An arginine on one helix of this Vibrio protein-tyrosine-phosphatase stood out at the binding site: the starting nanobody met it with a salt bridge, a backbone hydrogen bond and nonpolar side chains. All structures and binding effects described here were computed, and none was checked by experiment.

Target sequence: MKVKGLSVLVVCTGNLCRSPMAEIILRDKIRQKRLNIQVRSAGTLKTGKTMPDDKALQALQDYGYHPMVNPVQQVTQQDFIEHDFIYAMDRTNLADLLDICPAEHKNKLALFLSKANRQEKEVPDPYRRSSEFFQRTALLIESGAVALVDSWQEQGINACNENLSQ

Starting nanobody: EVQLVESGGRLVRTGGSLRLSCAASGDTFSGYIVGWFRQAPGKEREVVAEISPSGALPWHADFVKGRFTISRDNAKNTVYLQMNSLKPEDTAVYYCAALSDILSEGMVDHWGQGTQVTVSS

Co-folded model of the target and the binder:
């Protein structure tokens, strides 16, 4: 028995660092809140890599997250159709998505930190930086994830209410 | 607007312990990354520790690892810094801050007034 839920895509440049970290953190918050929301991640560019960066996964594992991720993938036209919300990690990612997004789906796009309580709305790229940089980036990504989950709950998006019309 | 008030700074002996508090008023702390910073006389302000909005992800600078612990209680709108095994070089004014960017203190949205910690030899 399947209950329809929402689908969320998180996008960075390579799908190596920021978007896999966001996927893992969001998945954990979604599970904790028992929400019917699916999360995936992708990159705007093809990188030739098949799995996310080891430092990204290790940082989250060190924080106690379960670091299961999908293989690295590039955003396709189908992603704009299949996902209800699409979040870019920085403004370059957002611009690249806007360039290829069909007009009727552009309202799905936003910055990952758009709901976070902070001035800066971009997640810096930790690629090739120290393990400390990845750890501190995780704090920033968690702030965005908490804010997104709170926003979804305020909108009633977790509802499995298709069978409640009586 | 968030207003931050640090408390708990005092004179302690080398090897002693101290807990600092940072209370927020006027608005909620729960949406912010919060950090503790310190500034010793004649030195630049430096980050000591940071904590994610939920409190689940703490981070500590290498020079305090194993001695200091940041934590938060969002129900009380308060962030703490537990300081153990204190050394004379920990003597400084300690500030809490609500952060826009955890990788640069230049992105601090709000600062507290500071609390003095003095560690005697």
């Amino acid at each position: 028995m399947k209950v329809k839920g929402l689908s969320v895509l998180v996008v960075c440049t390579g799908n190596l660092c920021r978007s896999p970290m966001a996927e893992i953190i969001l998945r954990d918050k979604i599970r904790q809140k028992r929400l019917n929301i699916q999360v995936r991640s992708a990159g705007t560019l093809k990188t030739g890599k098949t799995m996310p960066d080891d430092k990204a996964l290790q940082a989250l594992q060190d924080y106690g997250y379960h670091p299961m991720v999908n293989p690295v993938q590039q955003v396709t036209q189908q992603d704009f159709i299949e996902h209800d919300f699409i979040y870019a990690m920085d403004r370059t990612n957002l611009a690249d998505l806007l360039d290829i997004c069909p007009a009727e789906h552009k309202n799905k796009l936003a910055l990952f930190l758009s709901k976070a309580n902070r001035q800066e709305k971009e997640v810096p790229d930790p690629y090739r930086r120290s393990s400390e940089f990845f750890q501190r980036t995780a704090l920033l990504i968690e702030s965005g994830a908490v804010a997104l989950v709170d926003s979804w709950q305020e909108q009633g998006i977790n509802a499995c209410n298709e069978n409640l019309s009586q | 607007e968030v207003q931050l008030v640090e408390s708990g700074g005092r004179l302690v002996r080398t090897g002693g312990s101290l807990r600092l508090s940072c209370a927020a008023s006027g608005d909620t702390f729960s949406g912010y990354i919060v950090g503790w910073f310190r500034q010793a006389p004649g030195k630049e302000r430096e980050v000591v520790a940071e904590i994610s909005p939920s409190g689940a992800l703490p981070w500590h600078a290498d020079f305090v690892k194993g001695r200091f612990t940041i934590s938060r209680d969002n129900a009380k709108n308060t962030v703490y810094l537990q300081m153990n095994s204190l050394k004379p070089e920990d003597t400084a004014v300690y500030y809490c801050a609500a952060l826009s960017d955890i990788l640069s203190e230049g992105m601090v949205d709000h600062w507290g007034q500071g609390t003095q910690v003095t560690v005697s030899s």

Residues are numbered sequentially along each chain, without an antibody numbering scheme. Each candidate was compared with the parent sequence, meaning the best design up to that point.

## T28G in CDR1

The binder's T28 had no consistent contact with the target before it was replaced with glycine. The predicted affinity of T28G came out ahead of the starting sequence, so it became the parent. G28 only grazed the target's N117, while the binder's I33 gained contact with target L139. Glycine may have let CDR1 settle differently, since its own contact explained little.

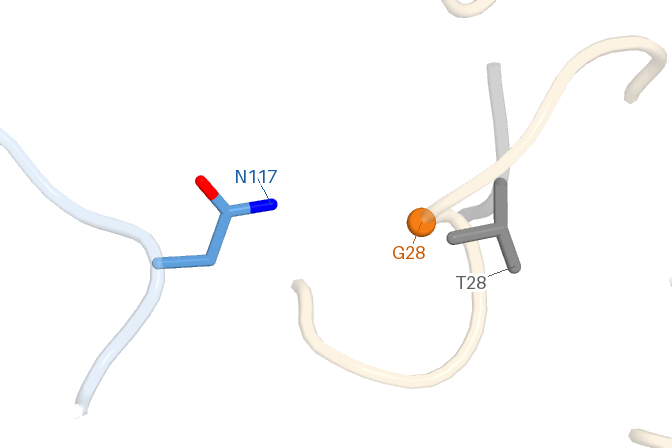
T28G is shown near target N117, with the old side chain in gray, the new residue in orange and the target in blue. Only one of the repeated predictions is pictured each time, with dashes for its possible hydrogen bonds; some don't hold up in repeat predictions, and the text doesn't count them.

## D101T in CDR3

This replacement put threonine in place of an aspartate that formed a salt bridge with the target's R118. With D101T introduced, the modeled affinity rose, and the change was kept.

T101 rested against target E120. Elsewhere, binder L99 gained a backbone hydrogen bond to R118 and binder I102 reached target F133 and T137, although binder I33 and L103 lost contact with target S143 and P124, respectively. Removing a negative charge near E120, together with the new packing, probably outweighed the lost salt bridge.

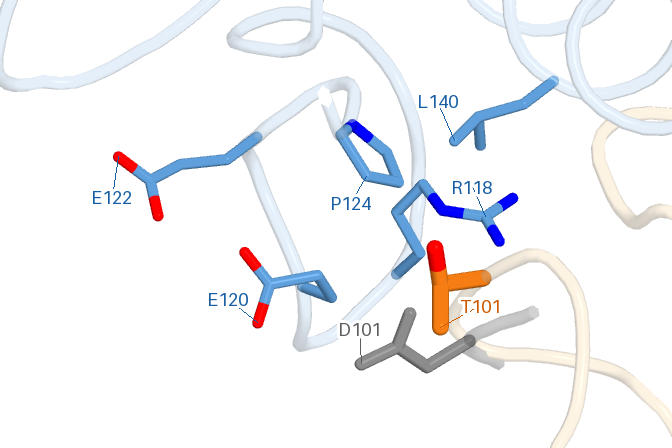
D101T is shown with target R118, E120, E122, P124 and L140.

## G31D in CDR1

The binder's G31, which lightly brushed target R118 and S143, was changed to aspartate. This candidate was predicted to perform far worse than the parent sequence and was dropped. It had no reliable binding pose, so its contacts could not be read. The loop may have needed glycine's small size or backbone freedom here.

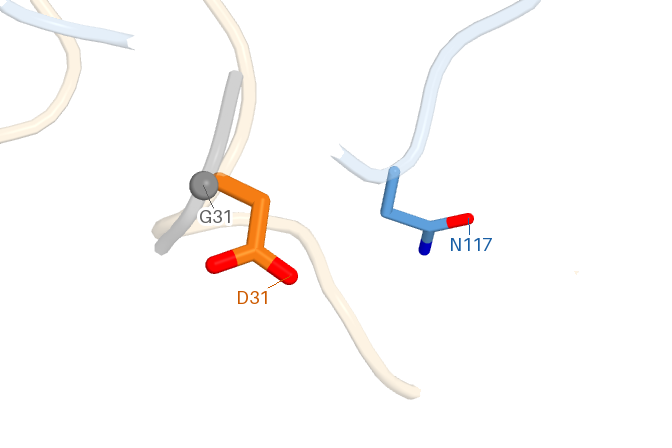
G31D is shown beside target N117.

## W59Y in CDR2

Tyrosine replaced the binder's W59, which lay against target E132, R136 and L139. The prediction flagged W59Y as probably looser than the parent sequence, so tryptophan stayed.

Y59 kept those neighbors and added a hydrogen bond to E132. However, binder D62 now sat near the like charge of E132, and binder I102 and D109 lost their packing against target F133 and Q119, though binder L103 regained target P124. The broader tryptophan ring likely covered this surface better, and the extra hydrogen bond apparently did not compensate.

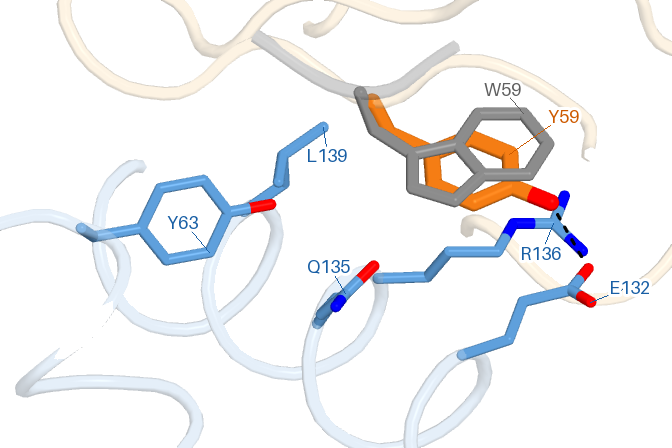
W59Y is shown with target Y63, E132, Q135, R136 and L139.

## S54R in CDR2

The binder's S54, hydrogen-bonded to target E142, was exchanged for arginine. S54R was predicted to lower affinity sharply and was not kept. No dependable pose emerged. Although arginine can pair with glutamate, it was probably too long for a spot where a short hydroxyl side chain already reached.

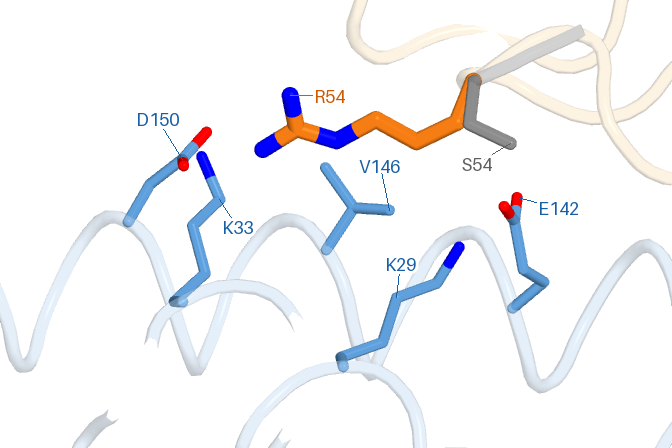
S54R is laid onto the parent's pose, with target K29, K33, E142, V146 and D150.

## L99A in CDR3

The binder's L99, which made a backbone hydrogen bond to target R118, was trimmed to alanine. The computed affinity of L99A came out far ahead of the parent sequence, and it was carried forward.

A99 had no stable target contact, but others shifted. Binder S100 settled against R118, binder E50 met target L139, and binder L103 gained a backbone hydrogen bond to target R136. Binder Y32, S52 and D109 lost packing against target N117, E142 and Q119, respectively. The benefit seemed indirect, perhaps because less bulk let CDR3 seat better.

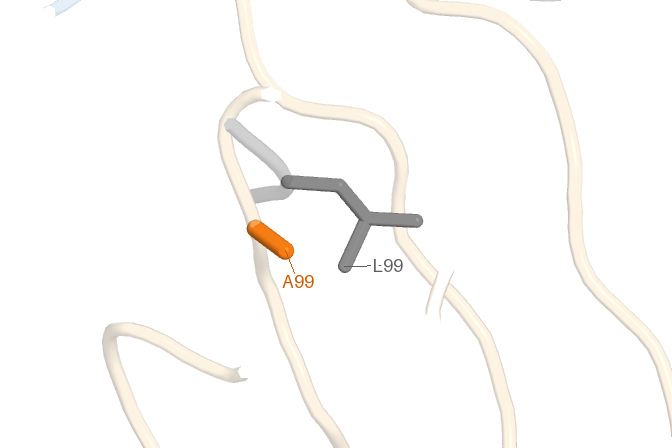
L99A is shown with no target residue close enough to draw.

## D109E in CDR3

By this point the binder's D109 had no persistent target contact, and it was lengthened to glutamate. With D109E in place, the expected affinity rose, making this the parent sequence. E109 just reached target Q119. The longer side chain may have helped, but so faint a contact did not fully explain the gain.

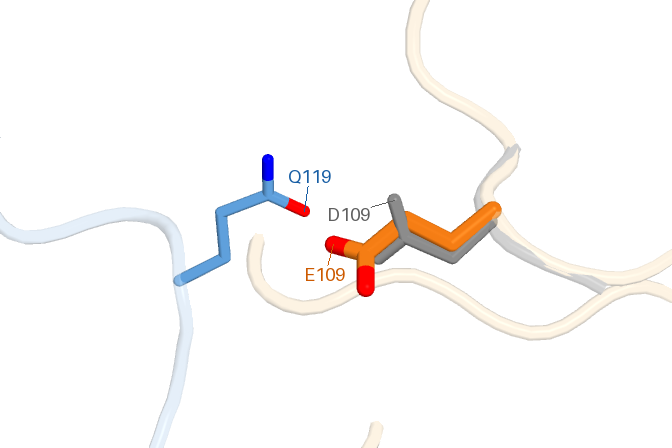
D109E is shown beside target Q119.

## S100R in CDR3

Arginine replaced the binder's S100, which leaned on target R118, made a backbone hydrogen bond to it, and also hydrogen-bonded to the backbone of target E120. In the model, S100R performed far worse than the parent sequence, and it was set aside.

R100 touched target N117 instead, and binder G31 lost its backbone hydrogen bond to R118. A long, positive side chain probably fitted poorly so close to the target loop and its own arginine.

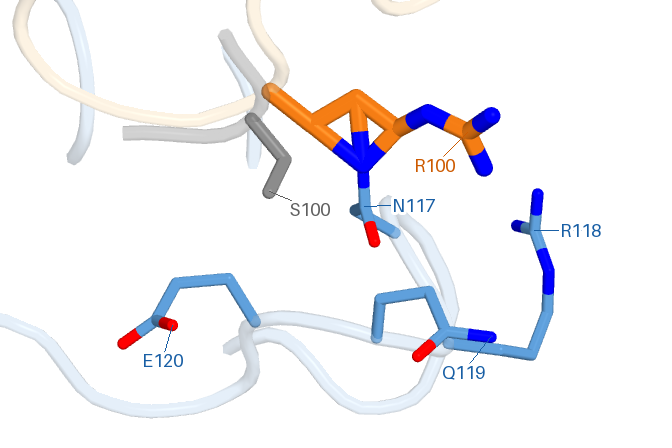
S100R is shown with target N117, R118, Q119 and E120.

## S52N in CDR2

The binder's S52 sat against target L139 and hydrogen-bonded to target E142 before becoming asparagine. S52N was flagged as probably much looser in the prediction, so serine remained. The candidate could not be placed on the target with confidence. Asparagine can also donate hydrogen bonds, which suggested that size or geometry was the problem.

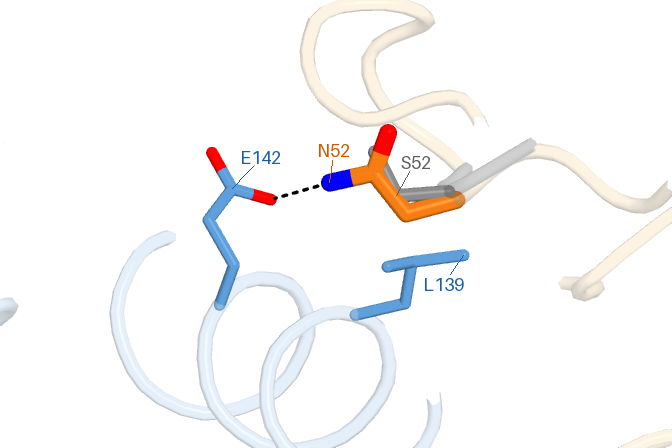
S52N is shown with target L139 and E142.

## I33F in CDR1

Phenylalanine replaced the binder's I33, which touched target L139 and L140. I33F was predicted to roughly preserve affinity, and the parent sequence kept isoleucine.

F33 retained both leucines and added target R118 and S143, while binder I102 traded target F133 for L140. Hydrogen bonds from binder G31 to R118 and from binder S100 to target E120 disappeared. The wider packing and the lost polar contacts may have canceled out.

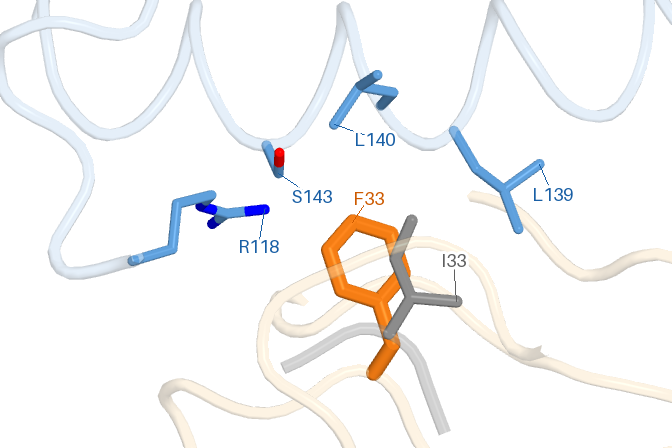
I33F is shown with target R118, L139, L140 and S143.

## P53L in CDR2

The binder's P53, resting on target S143, was changed to leucine. The predicted affinity of P53L came out behind the parent sequence, so proline was retained.

L53 still touched S143, added a backbone hydrogen bond to it and reached target V146. Binder I102 and E109 also gained packing against target L140 and Q119, while binder W59 lost it against target Q135. These mostly added contacts did not explain the decline; proline's rigidity may have helped shape CDR2.

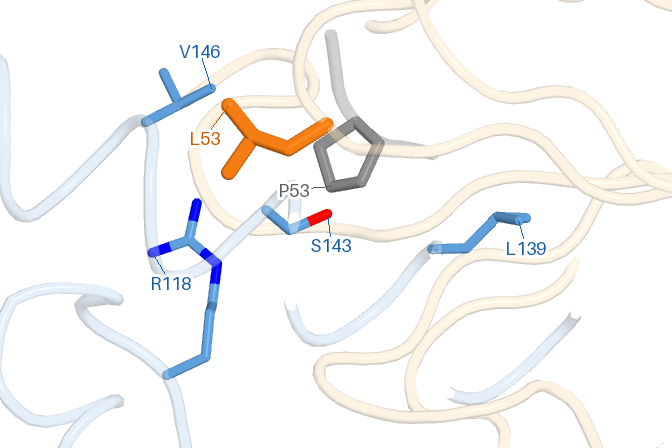
P53L is shown with target R118, L139, S143 and V146.

## S52I in CDR2

This candidate put isoleucine in place of the binder's S52, the partner of target L139 and E142. With S52I introduced, the computed affinity fell steeply, and the parent sequence stood. No trustworthy pose was obtained. Isoleucine lacks the hydroxyl that bonded to E142, but polar asparagine had also fared badly, so limited room was a plausible shared cause.

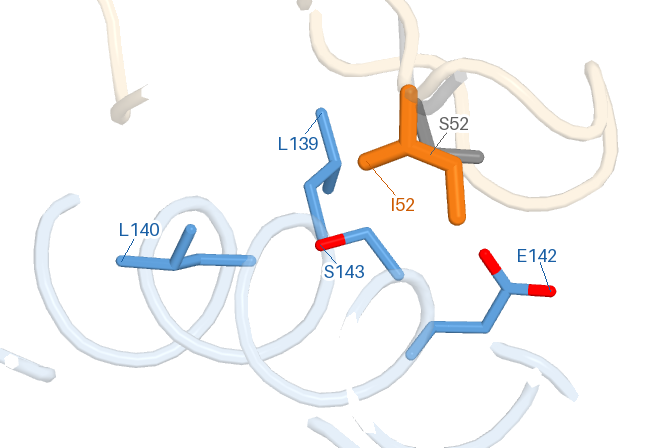
S52I is laid onto the parent's pose, with target L139, L140, E142 and S143.

## M107T in CDR3

Threonine replaced the binder's M107, which only skimmed target E120. M107T was predicted to perform better than the parent sequence and was adopted.

T107 made no lasting target contact. Around target R118, binder S30 gained a backbone hydrogen bond and binder Y32 gained packing, while binder S100 lost its backbone hydrogen bond. The replacement may have acted indirectly, by shifting how the loops shared that arginine.

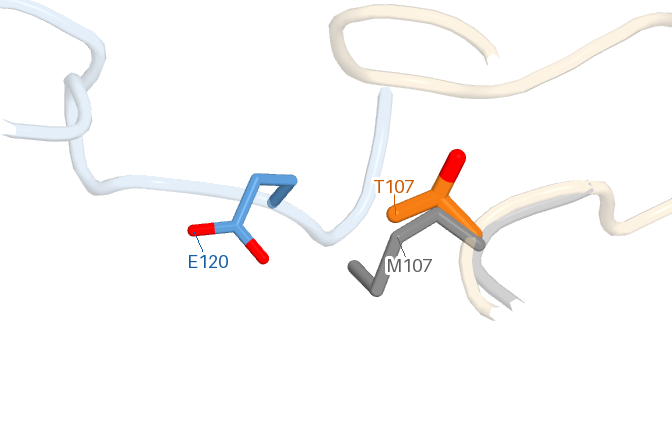
M107T is shown beside target E120.

## A99S in CDR3

The binder's A99, which had no regular contact with the target, was changed to serine. The model flagged A99S as probably indistinguishable from the parent sequence, so alanine stayed. S99 likewise did not engage the target. Taken with L99A, this suggested that small size mattered more here than polarity.

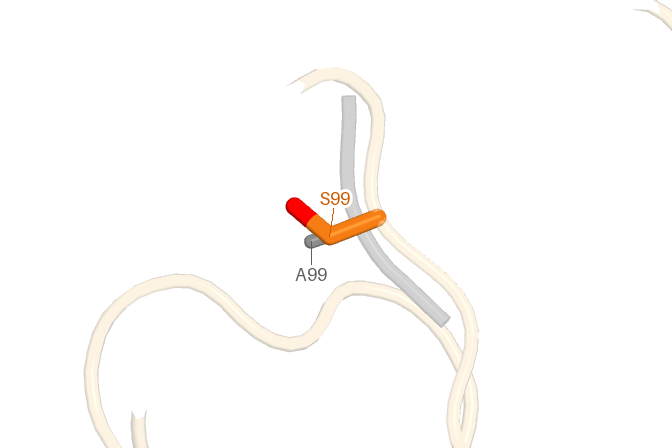
A99S is shown with no target residue within drawing distance.

## I102E in CDR3

Glutamate replaced the binder's I102, which nestled against target F133, R136 and T137. I102E was predicted to be strongly affinity-lowering and was discarded. Its binding pose was too uncertain to interpret. Burying a charge beside F133 probably cost more than any attraction to R136 could repay.

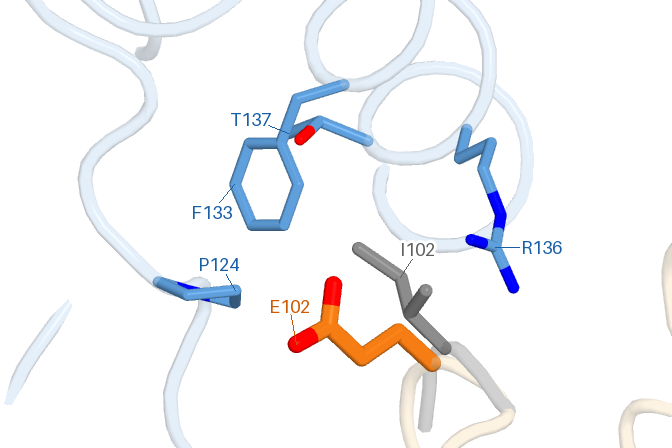
I102E is laid onto the parent's pose, with target P124, F133, R136 and T137.

## The resulting design

The best design carried T28G, L99A, D101T, M107T and D109E, and was predicted to bind far better than the start, with a confidently modeled interface.

Final nanobody: EVQLVESGGRLVRTGGSLRLSCAASGDGFSGYIVGWFRQAPGKEREVVAEISPSGALPWHADFVKGRFTISRDNAKNTVYLQMNSLKPEDTAVYYCAAASTILSEGTVEHWGQGTQVTVSS

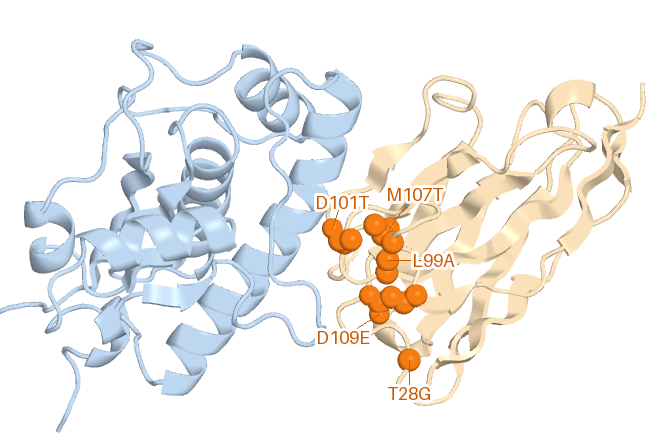
The whole final complex is shown with the target in pale blue, the binder in pale orange and the side chains that differ from the start as orange spheres.

On the target's helical face, the predictions favored nonpolar cover: binder I33 over L139 and L140, W59 across R136 and L139, and I102 against F133, R136 and T137. Phenylalanine was tolerated at position 33, but tryptophan was preferred to tyrosine at 59. Binder L57, beside target Y63, Y65 and L139, and binder E50, salt-bridged to R136, also belonged to this interface, though neither was varied. Target E142 was best served by the small hydroxyl side chains of binder S52 and S54, with proline between them.

Toward the target loop from N117 to E120, the predictions favored compact, uncharged binder residues: glycine at 28 and 31, serine at 100 and threonine at 101. With little or no direct contact, they also favored alanine or serine at 99, threonine at 107 and glutamate at 109. They argued against added bulk at 52 and against the charged replacements tried at 31, 54, 100 and 102, even where an opposite charge lay nearby on the target.